Q: A tyrosine on one of the target's helices lies against the binder's CDR3 loop. The target is a sigma factor from Microbacteriaceae, possibly just one domain, and the binder is a nanobody.

Target: MLEGMVIDGLEIPDDGTTRVDRVGVLLGRIAEGDESAFARLYDLLSPRVFGLIVATVGDRAQSERVLQDVFLEVWRAAARFAPAGERGRPWVLAIAQRRAADAATA

Starting nanobody: EVQLQASGGGFVQPGGSLRLSCAASGSISSLFAVGWFRQAPGKEREFVSAIGTRPSGRSYYADSVKGRFTISRDNSKNTVYLQMNSLRAEDTATYYCAPTLFPDRPGSYSYWGQGTQVTVSS

In silico complex, binder last:
Amino acid sequence: MLEGMVIDGLEIPDDGTTRVDRVGVLLGRIAEGDESAFARLYDLLSPRVFGLIVATVGDRAQSERVLQDVFLEVWRAAARFAPAGERGRPWVLAIAQRRAADAATA
Amino acid sequence: EVQLQASGGGFVQPGGSLRLSCAASGSISSLFAVGWFRQAPGKEREFVSAIGTRPSGRSYYADSVKGRFTISRDNSKNTVYLQMNSLRAEDTATYYCAPTLFPDRPGSYSYWGQGTQVTVSS
């Protein structure tokens, strides 16, 4: 069995034909109100998202606030994620980038 | 963006009760969870309790308040309540409510609105 059918990392290829969008799958479940999927997404992405925010914002307390705002937006906006035209991880990171930039210029 | 405002604090004797309200400027169902936090002078802010805003949303309590405090919500009034029973001197603090995600995970709570003062006379 190819390693990519059940994966512990994001966007690992399965058998070379289609990359599994694990984050996108979680976003679909989150759009339906799946709180366990949201907790899993938070655990999976929050270290990377926090690192991006800190690199932009600098201040730790402000960065923690921005992290919360990012994931609250993910929760509220997951229904707008369009899996046919978007990938999950970039979608989340775009929210993070925008909110970090807004916080840095405030 | 939904604004949250805490109210209902006051003076109470040890063993007494108070009920705090967290009123939202809009629908609390647009949030994931609402948390209560407290800060005594000279101490760090402390998690007290949180409740998920969906029908299946769970309630969470800090160990120090379990069995004494009960969190509840009324979505039709866009309000979260904290019923505080068997109050003790160490419960004296300013209480704040704020949007929260997972109370046992990292997050920022630095910019809460005005809090409500609870003073348990000693």
């Amino acid at each position: 069995m190819l390693e990519g059918m059940v994966i512990d990392g994001l966007e690992i290829p399965d058998d070379g034909t289609t990359r599994v969008d694990r984050v996108g799958v979680l976003l679909g479940r989150i759009a339906e109100g799946d709180e366990s999927a949201f907790a899993r997404l938070y655990d999976l992405l929050s270290p990377r998202v926090f690192g991006l925010i800190v690199a932009t914002v600098g201040d730790r307390a402000q960065s923690e606030r921005v992290l919360q705002d990012v994931f609250l937006e993910v929760w509220r906006a997951a229904a707008r994620f369009a899996p046919a035209g978007e990938r999950g991880r970039p979608w989340v990171l775009a929210i993070a980038q925008r909110r970090a930039a807004d916080a840095a210029t405030a | 963006e939904v604004q949250l405002q805490a109210s209902g604090g006051g003076f109470v004797q040890p063993g007494g009760s108070l009920r705090l309200s967290c009123a939202a400027s809009g629908s609390i169902s647009s949030l994931f969870a609402v948390g209560w936090f407290r800060q005594a002078p000279g101490k760090e802010r402390e998690f007290v309790s949180a409740i998920g805003t969906r029908p299946s949303g769970r309630s969470y309590y800090a160990d120090s308040v379990k069995g004494r405090f009960t969190i509840s919500r009324d979505n039709s009034k866009n309000t979260v309540y904290l019923q505080m029973n068997s109050l003790r001197a160490e419960d004296t603090a300013t209480y704040y409510c704020a949007p929260t995600l997972f109370p046992d995970r990292p997050g920022s709570y630095s910019y809460w609105g005005q809090g409500t003062q609870v003073t348990v006379s000693s």

How do they meet?

A: Every structure and binding outcome here comes from a predictive model, and none is measured. Numbering is sequential along each chain, with no antibody scheme. That tyrosine is target Y42, which meets binder L101, F102, R105 and P106. Binder F32 in CDR1 and R54 in CDR2 rest on target W75.

Q: The first mutant combines R54G with T100R in CDR3. Binder R54 lies on target W75, and T100 grazes target Q68. Does it bind less or more avidly than the start?

A: Far less avidly, by prediction, so the start remains the working design. No reliable pose emerges. Losing the W75 contact may matter, but the two replacements cannot be separated.

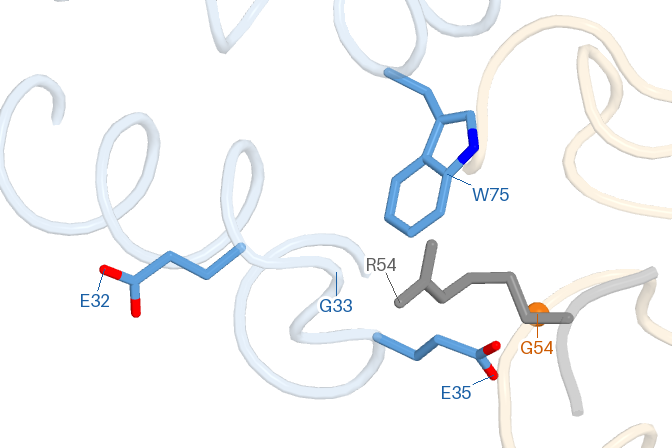
R54G laid onto the earlier pose near target E32, G33, E35 and W75, with the old side chain gray, the new orange and target residues blue. The close-ups each come from a single predicted structure, whose polar contacts are dashed; some don't hold up in repeat predictions, and the text doesn't count them.

Q: Binder F32 sits against target E35, F38 and W75. How does binding shift, if at all, with F32Y?

A: Predicted binding shifts upward, and this becomes the working design. Y32 keeps those contacts and hydrogen-bonds to E35, while binder S30 gains a backbone hydrogen bond with target R76. Tyrosine plausibly suits an aromatic patch with an acidic edge.

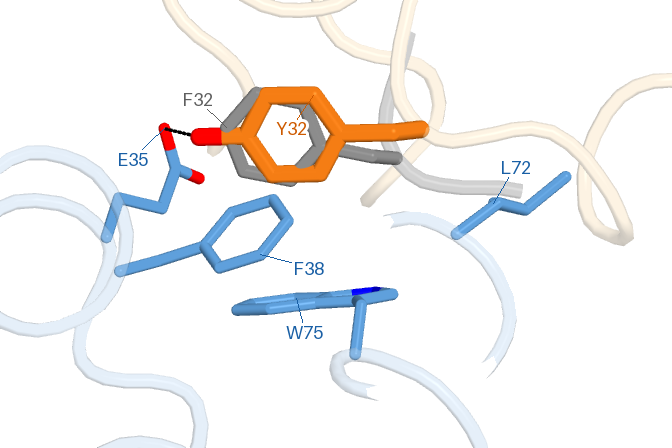
F32Y beside target E35, F38, L72 and W75.

Q: In CDR3, P99 has a backbone hydrogen bond with target Q68, L101 contacts target F38, Y42 and Q68, and F102 contacts target F38, A39 and Y42. Will the target be bound less tightly after P99D, L101F and F102M?

A: Yes, much less tightly in the model, which finds no dependable pose. The added charge or the reshaped hydrophobic side chains may spoil the fit.

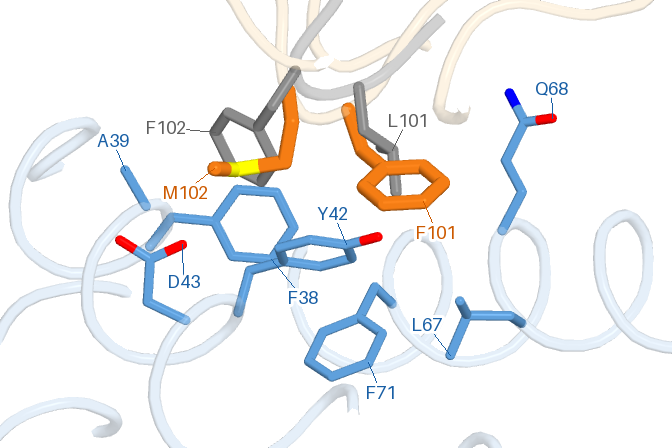
L101F and F102M among target F38, A39, Y42, D43, L67, Q68 and F71.

Q: Any binding penalty from S108R, where the CDR3 serine leans on target Y42?

A: Yes, a large predicted penalty. R108 leaves Y42 and only brushes target E64, suggesting that a long side chain cannot fit where serine does.

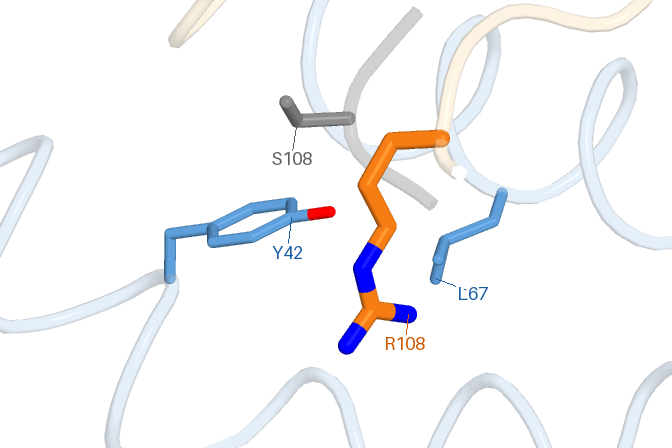
S108R with target Y42 and L67.

Q: Binder T100 skims target Q68, and S108 has its Y42 contact. Is the mutant with T100L and S108Y less or more avid?

A: Far less avid, as computed. L100 still skims Q68, Y108 reaches target F50, E64 and L67, and binder L101 adds target F71 and L72. Those gains don't explain the decline, though position 108 leaving Y42 might.

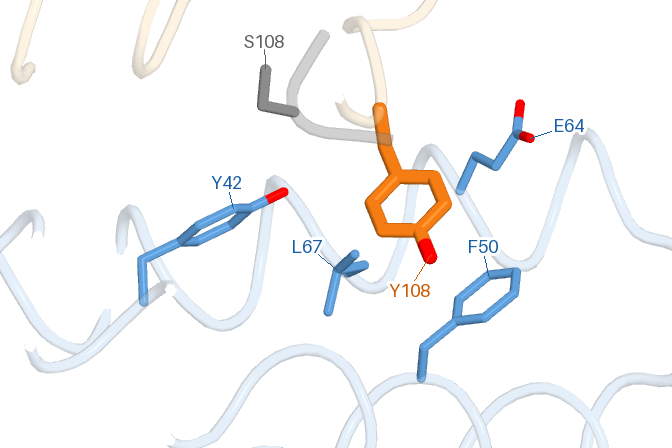
S108Y with target Y42, F50, E64 and L67.

Q: Further along CDR3, S110 contacts target R65 and hydrogen-bonds to target Q68 through both backbone and side chain. Which way does binding move with S110L, plus S108M at the serine touching target Y42?

A: Downward, in the prediction. M108 hardly reaches Y42 or Q68, and L110 touches Q68 without hydrogen bonds, although binder L101 gains target L72. Losing either serine could be responsible.

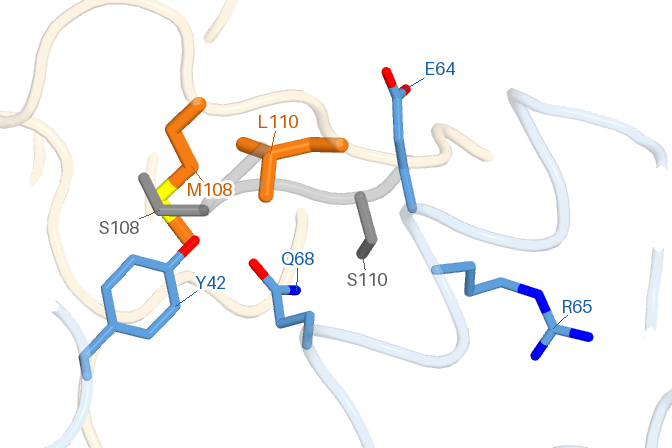
S110L and S108M near target Y42, E64, R65 and Q68.

Q: Binder P99 makes that backbone bond with target Q68. Is the target held less tightly after P99Y?

A: Yes, the expected hold is far weaker, with no trustworthy pose. Proline restricts the backbone, so it may set the shape of CDR3.

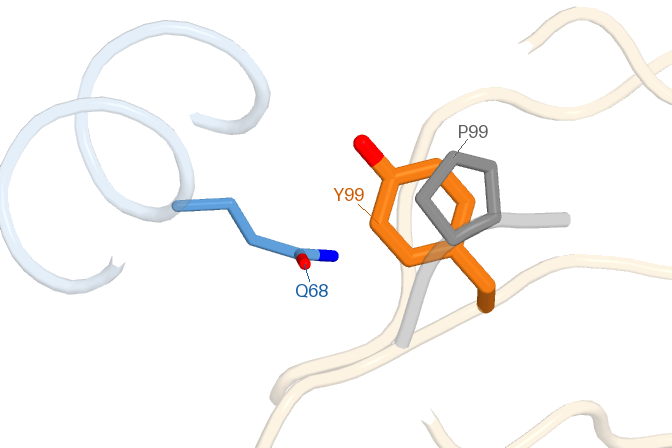
P99Y beside target Q68.

Q: L31 in CDR1 just reaches target L72, and Y109 in CDR3 just reaches target Q68. Any penalty from L31F with Y109T?

A: None; it's a large predicted bonus, and both enter the working design. Their own contacts stay marginal, but binder S110 gains a hydrogen bond to the backbone of target E64, and binder Y111 meets target Q68 and hydrogen-bonds to target D69. The benefit looks indirect, perhaps from a resettling of CDR3, and neither replacement can be credited alone.

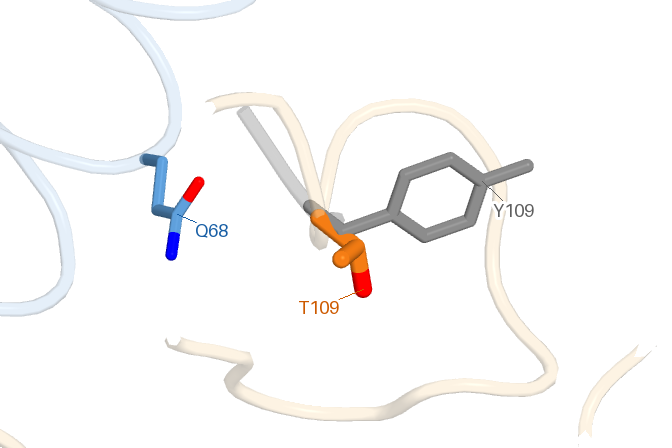
Y109T beside target Q68.

Q: G52 in CDR2 has no lasting target contact. Does the G52H mutant bind less or more avidly than the working design?

A: Less avidly, the model says. H52 touches and hydrogen-bonds to target E35, but binder Y32 loses its bond to E35 and binder R54 leaves target W75. The trade seems unfavorable in this setting.

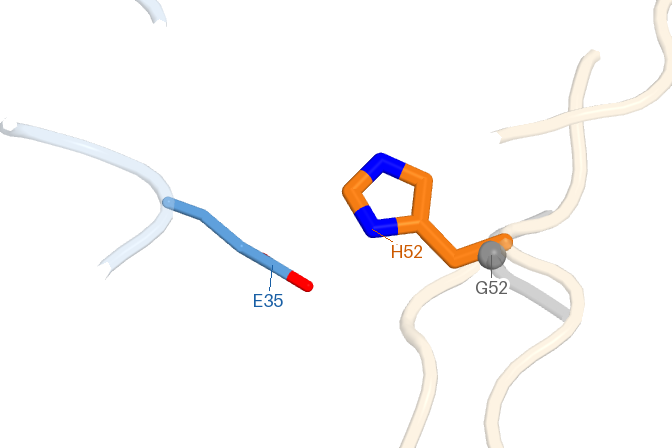
G52H beside target E35.

Q: S56 in CDR2 lacks a steady contact, while binder R105 lies on target Y42 and forms a salt bridge with target D43. How does binding shift with S56T and R105S?

A: Sharply downward, by prediction. T56 remains uninvolved, S105 merely grazes target Q68, and the pose moves. Contacts with target F71 and L72 grow, but binder Y32 and R54 lose their bonds to target E35, as P99 does to Q68. R105 may anchor the loop.

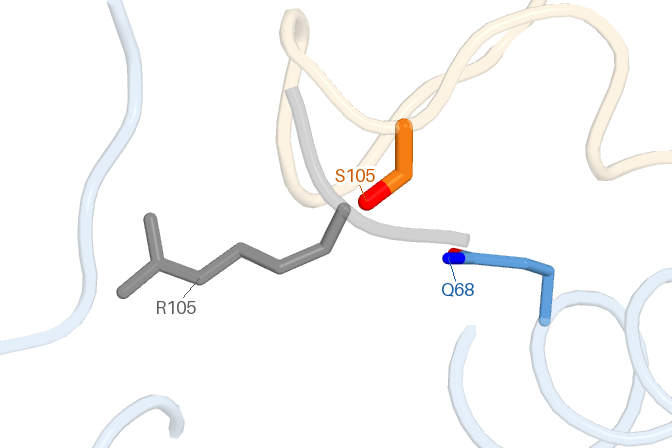
R105S near target Q68, with the old binder laid onto the new pose.

Q: S30 in CDR1 brushes target L72, and binder L101 nestles against target F38, Y42 and Q68. Will binding be looser after S30Y and L101E?

A: Yes, far looser as modelled, and no pose is convincing. Burying a charge among aromatic rings is a likely cause, though S30Y may contribute.

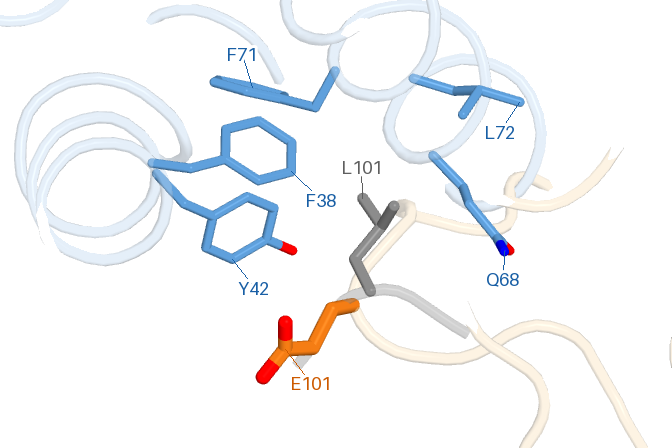
L101E laid onto the earlier pose, with target F38, Y42, Q68, F71 and L72.

Q: Binder G107 lightly touches target Y42, E64, L67 and Q68. Any cost from G107L together with S30M, at the serine brushing target L72?

A: Yes, a heavy predicted cost. There is no reliable pose to explain it, but the loop may need glycine's small size or flexibility at 107.

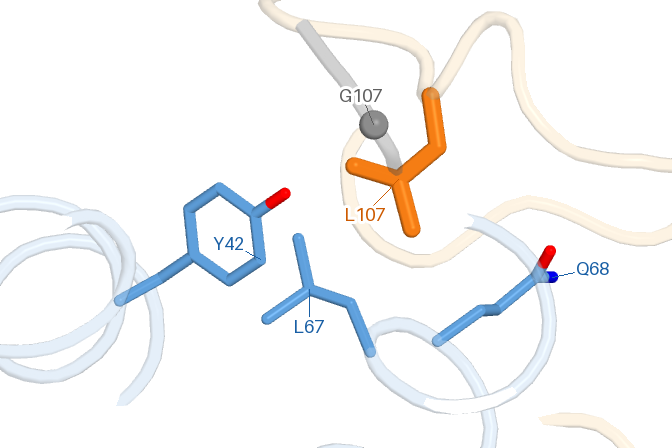
G107L laid onto the earlier pose, with target Y42, L67 and Q68.

Q: Binder Y32 bonds to target E35 and contacts target F38 and W75, P99 bonds to target Q68, and F102 covers target F38, A39 and Y42. Is binding less or more avid with Y32V, P99N and F102W?

A: Much less avid, in the prediction. V32 keeps F38 and W75 but loses E35, N99 only skims target L72, and W102 loses F38. Binder R54, S108 and Y111 shed interactions too, so the damage is probably spread across the interface.

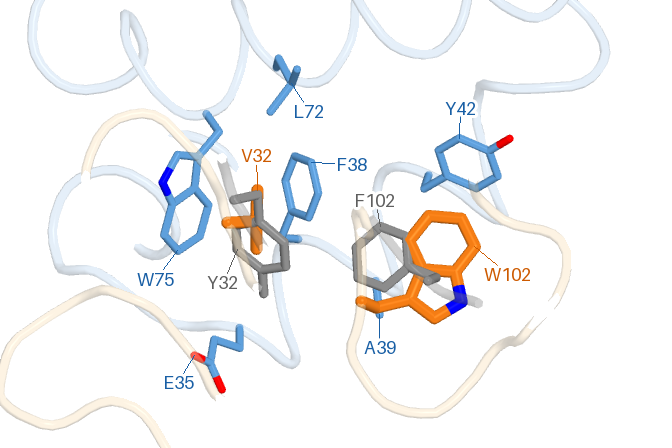
Y32V and F102W among target E35, F38, A39, Y42, L72 and W75.

Q: In the working design, R54 forms a salt bridge with target E35 and rests on target W75. Does binding shift with R54Y?

A: Computed binding shifts steeply downward. Y54 keeps W75 but cannot form the salt bridge, while binder S108 loses target Y42 and S110 loses its bond to target E64. Packing on the tryptophan apparently cannot stand in for arginine's charge and flexibility.

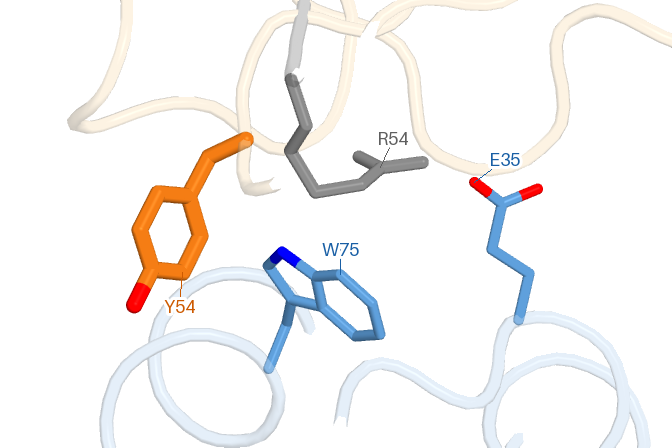
R54Y with target E35 and W75.

Q: Binder F31 grazes target L72, G52 has no steady partner, and S108 touches target Y42 and makes a backbone hydrogen bond to it. Will the target be bound less tightly after F31L, G52H and S108G?

A: No, more tightly by prediction, making this the working design. L31 still grazes L72, G108 keeps the backbone bond, and H52 hydrogen-bonds to target E35 as binder Y32 and R54 lose their bonds to it. Binder L101 trades target Y42 for F71. Since G52H alone is unfavorable, its companions appear to offset or alter its effect, perhaps by letting CDR3 settle differently.

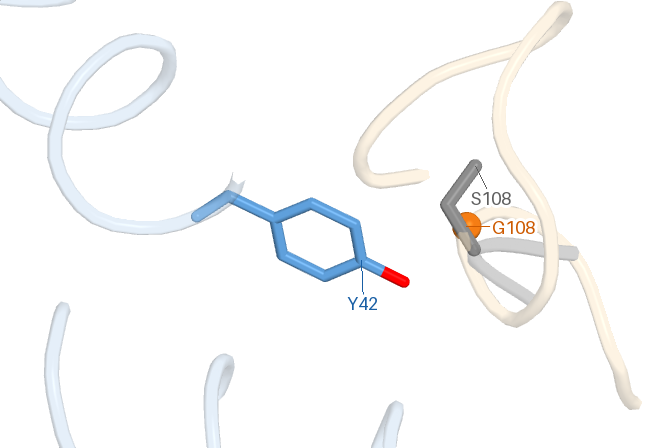
S108G beside target Y42.

Q: Binder Y111 now lies against target R65 and D69, hydrogen-bonding to D69. Any penalty from Y111F?

A: Yes, a large one is predicted. F111 has no stable target contact, binder L101 loses target F71, and binder S110 loses its backbone bond to target Q68. Only a hydroxyl is removed, so its bond probably secures this end of CDR3.

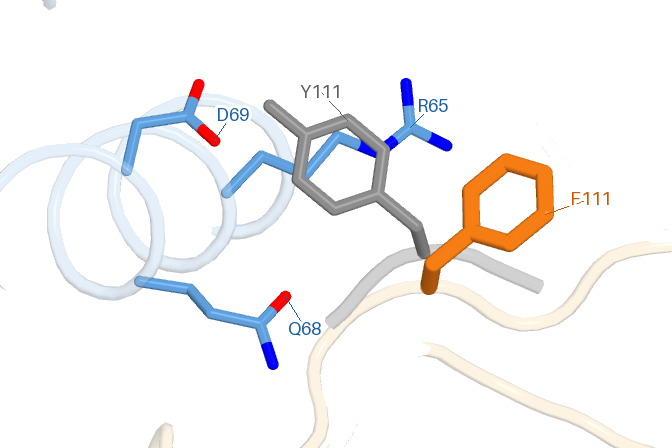
Y111F with target R65, Q68 and D69.

Q: Which design comes out best overall?

A: The one carrying F32Y, G52H, S108G and Y109T, with position 31 back to leucine. It is predicted to bind far better than the start, with a confidently modelled interface.

Final nanobody: EVQLQASGGGFVQPGGSLRLSCAASGSISSLYAVGWFRQAPGKEREFVSAIHTRPSGRSYYADSVKGRFTISRDNSKNTVYLQMNSLRAEDTATYYCAPTLFPDRPGGTSYWGQGTQVTVSS

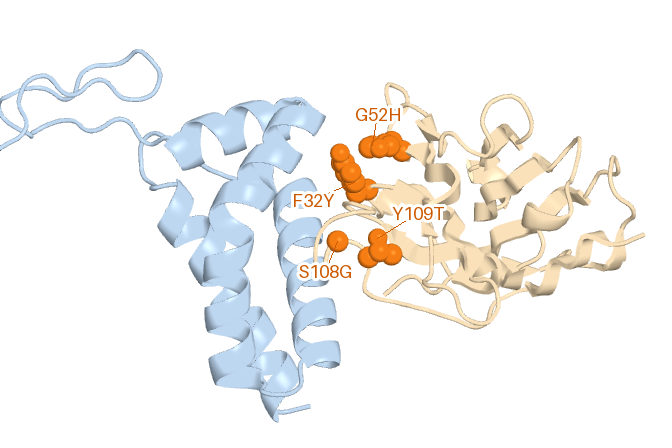
The final complex, with the target pale blue, the binder pale orange and side chains that differ from the start as orange spheres.

Q: What does this target want from a binder?

A: The predictions favor a hydrophobic center ringed by polar partners. Binder L101 and F102 cover the patch formed by target F38, A39, Y42, F71 and L72, while a tyrosine at binder 32 meets target F38 and W75. Around them, the favored binder has arginine at 54 against target W75, arginine at 105 for target D43, serine at 110 for target E64 and Q68, and a tyrosine hydroxyl at 111 for target D69. Histidine at 52 can partner target E35, but comes out ahead only alongside other replacements.

In CDR3, the predictions also favor proline at 99 and small residues at 107 and 108. They argue against bulk at those positions, charge at 101, and giving up polar anchors for extra hydrophobic contact, although the lessons at 101, 102, 105, 107 and 110 rest on combined replacements.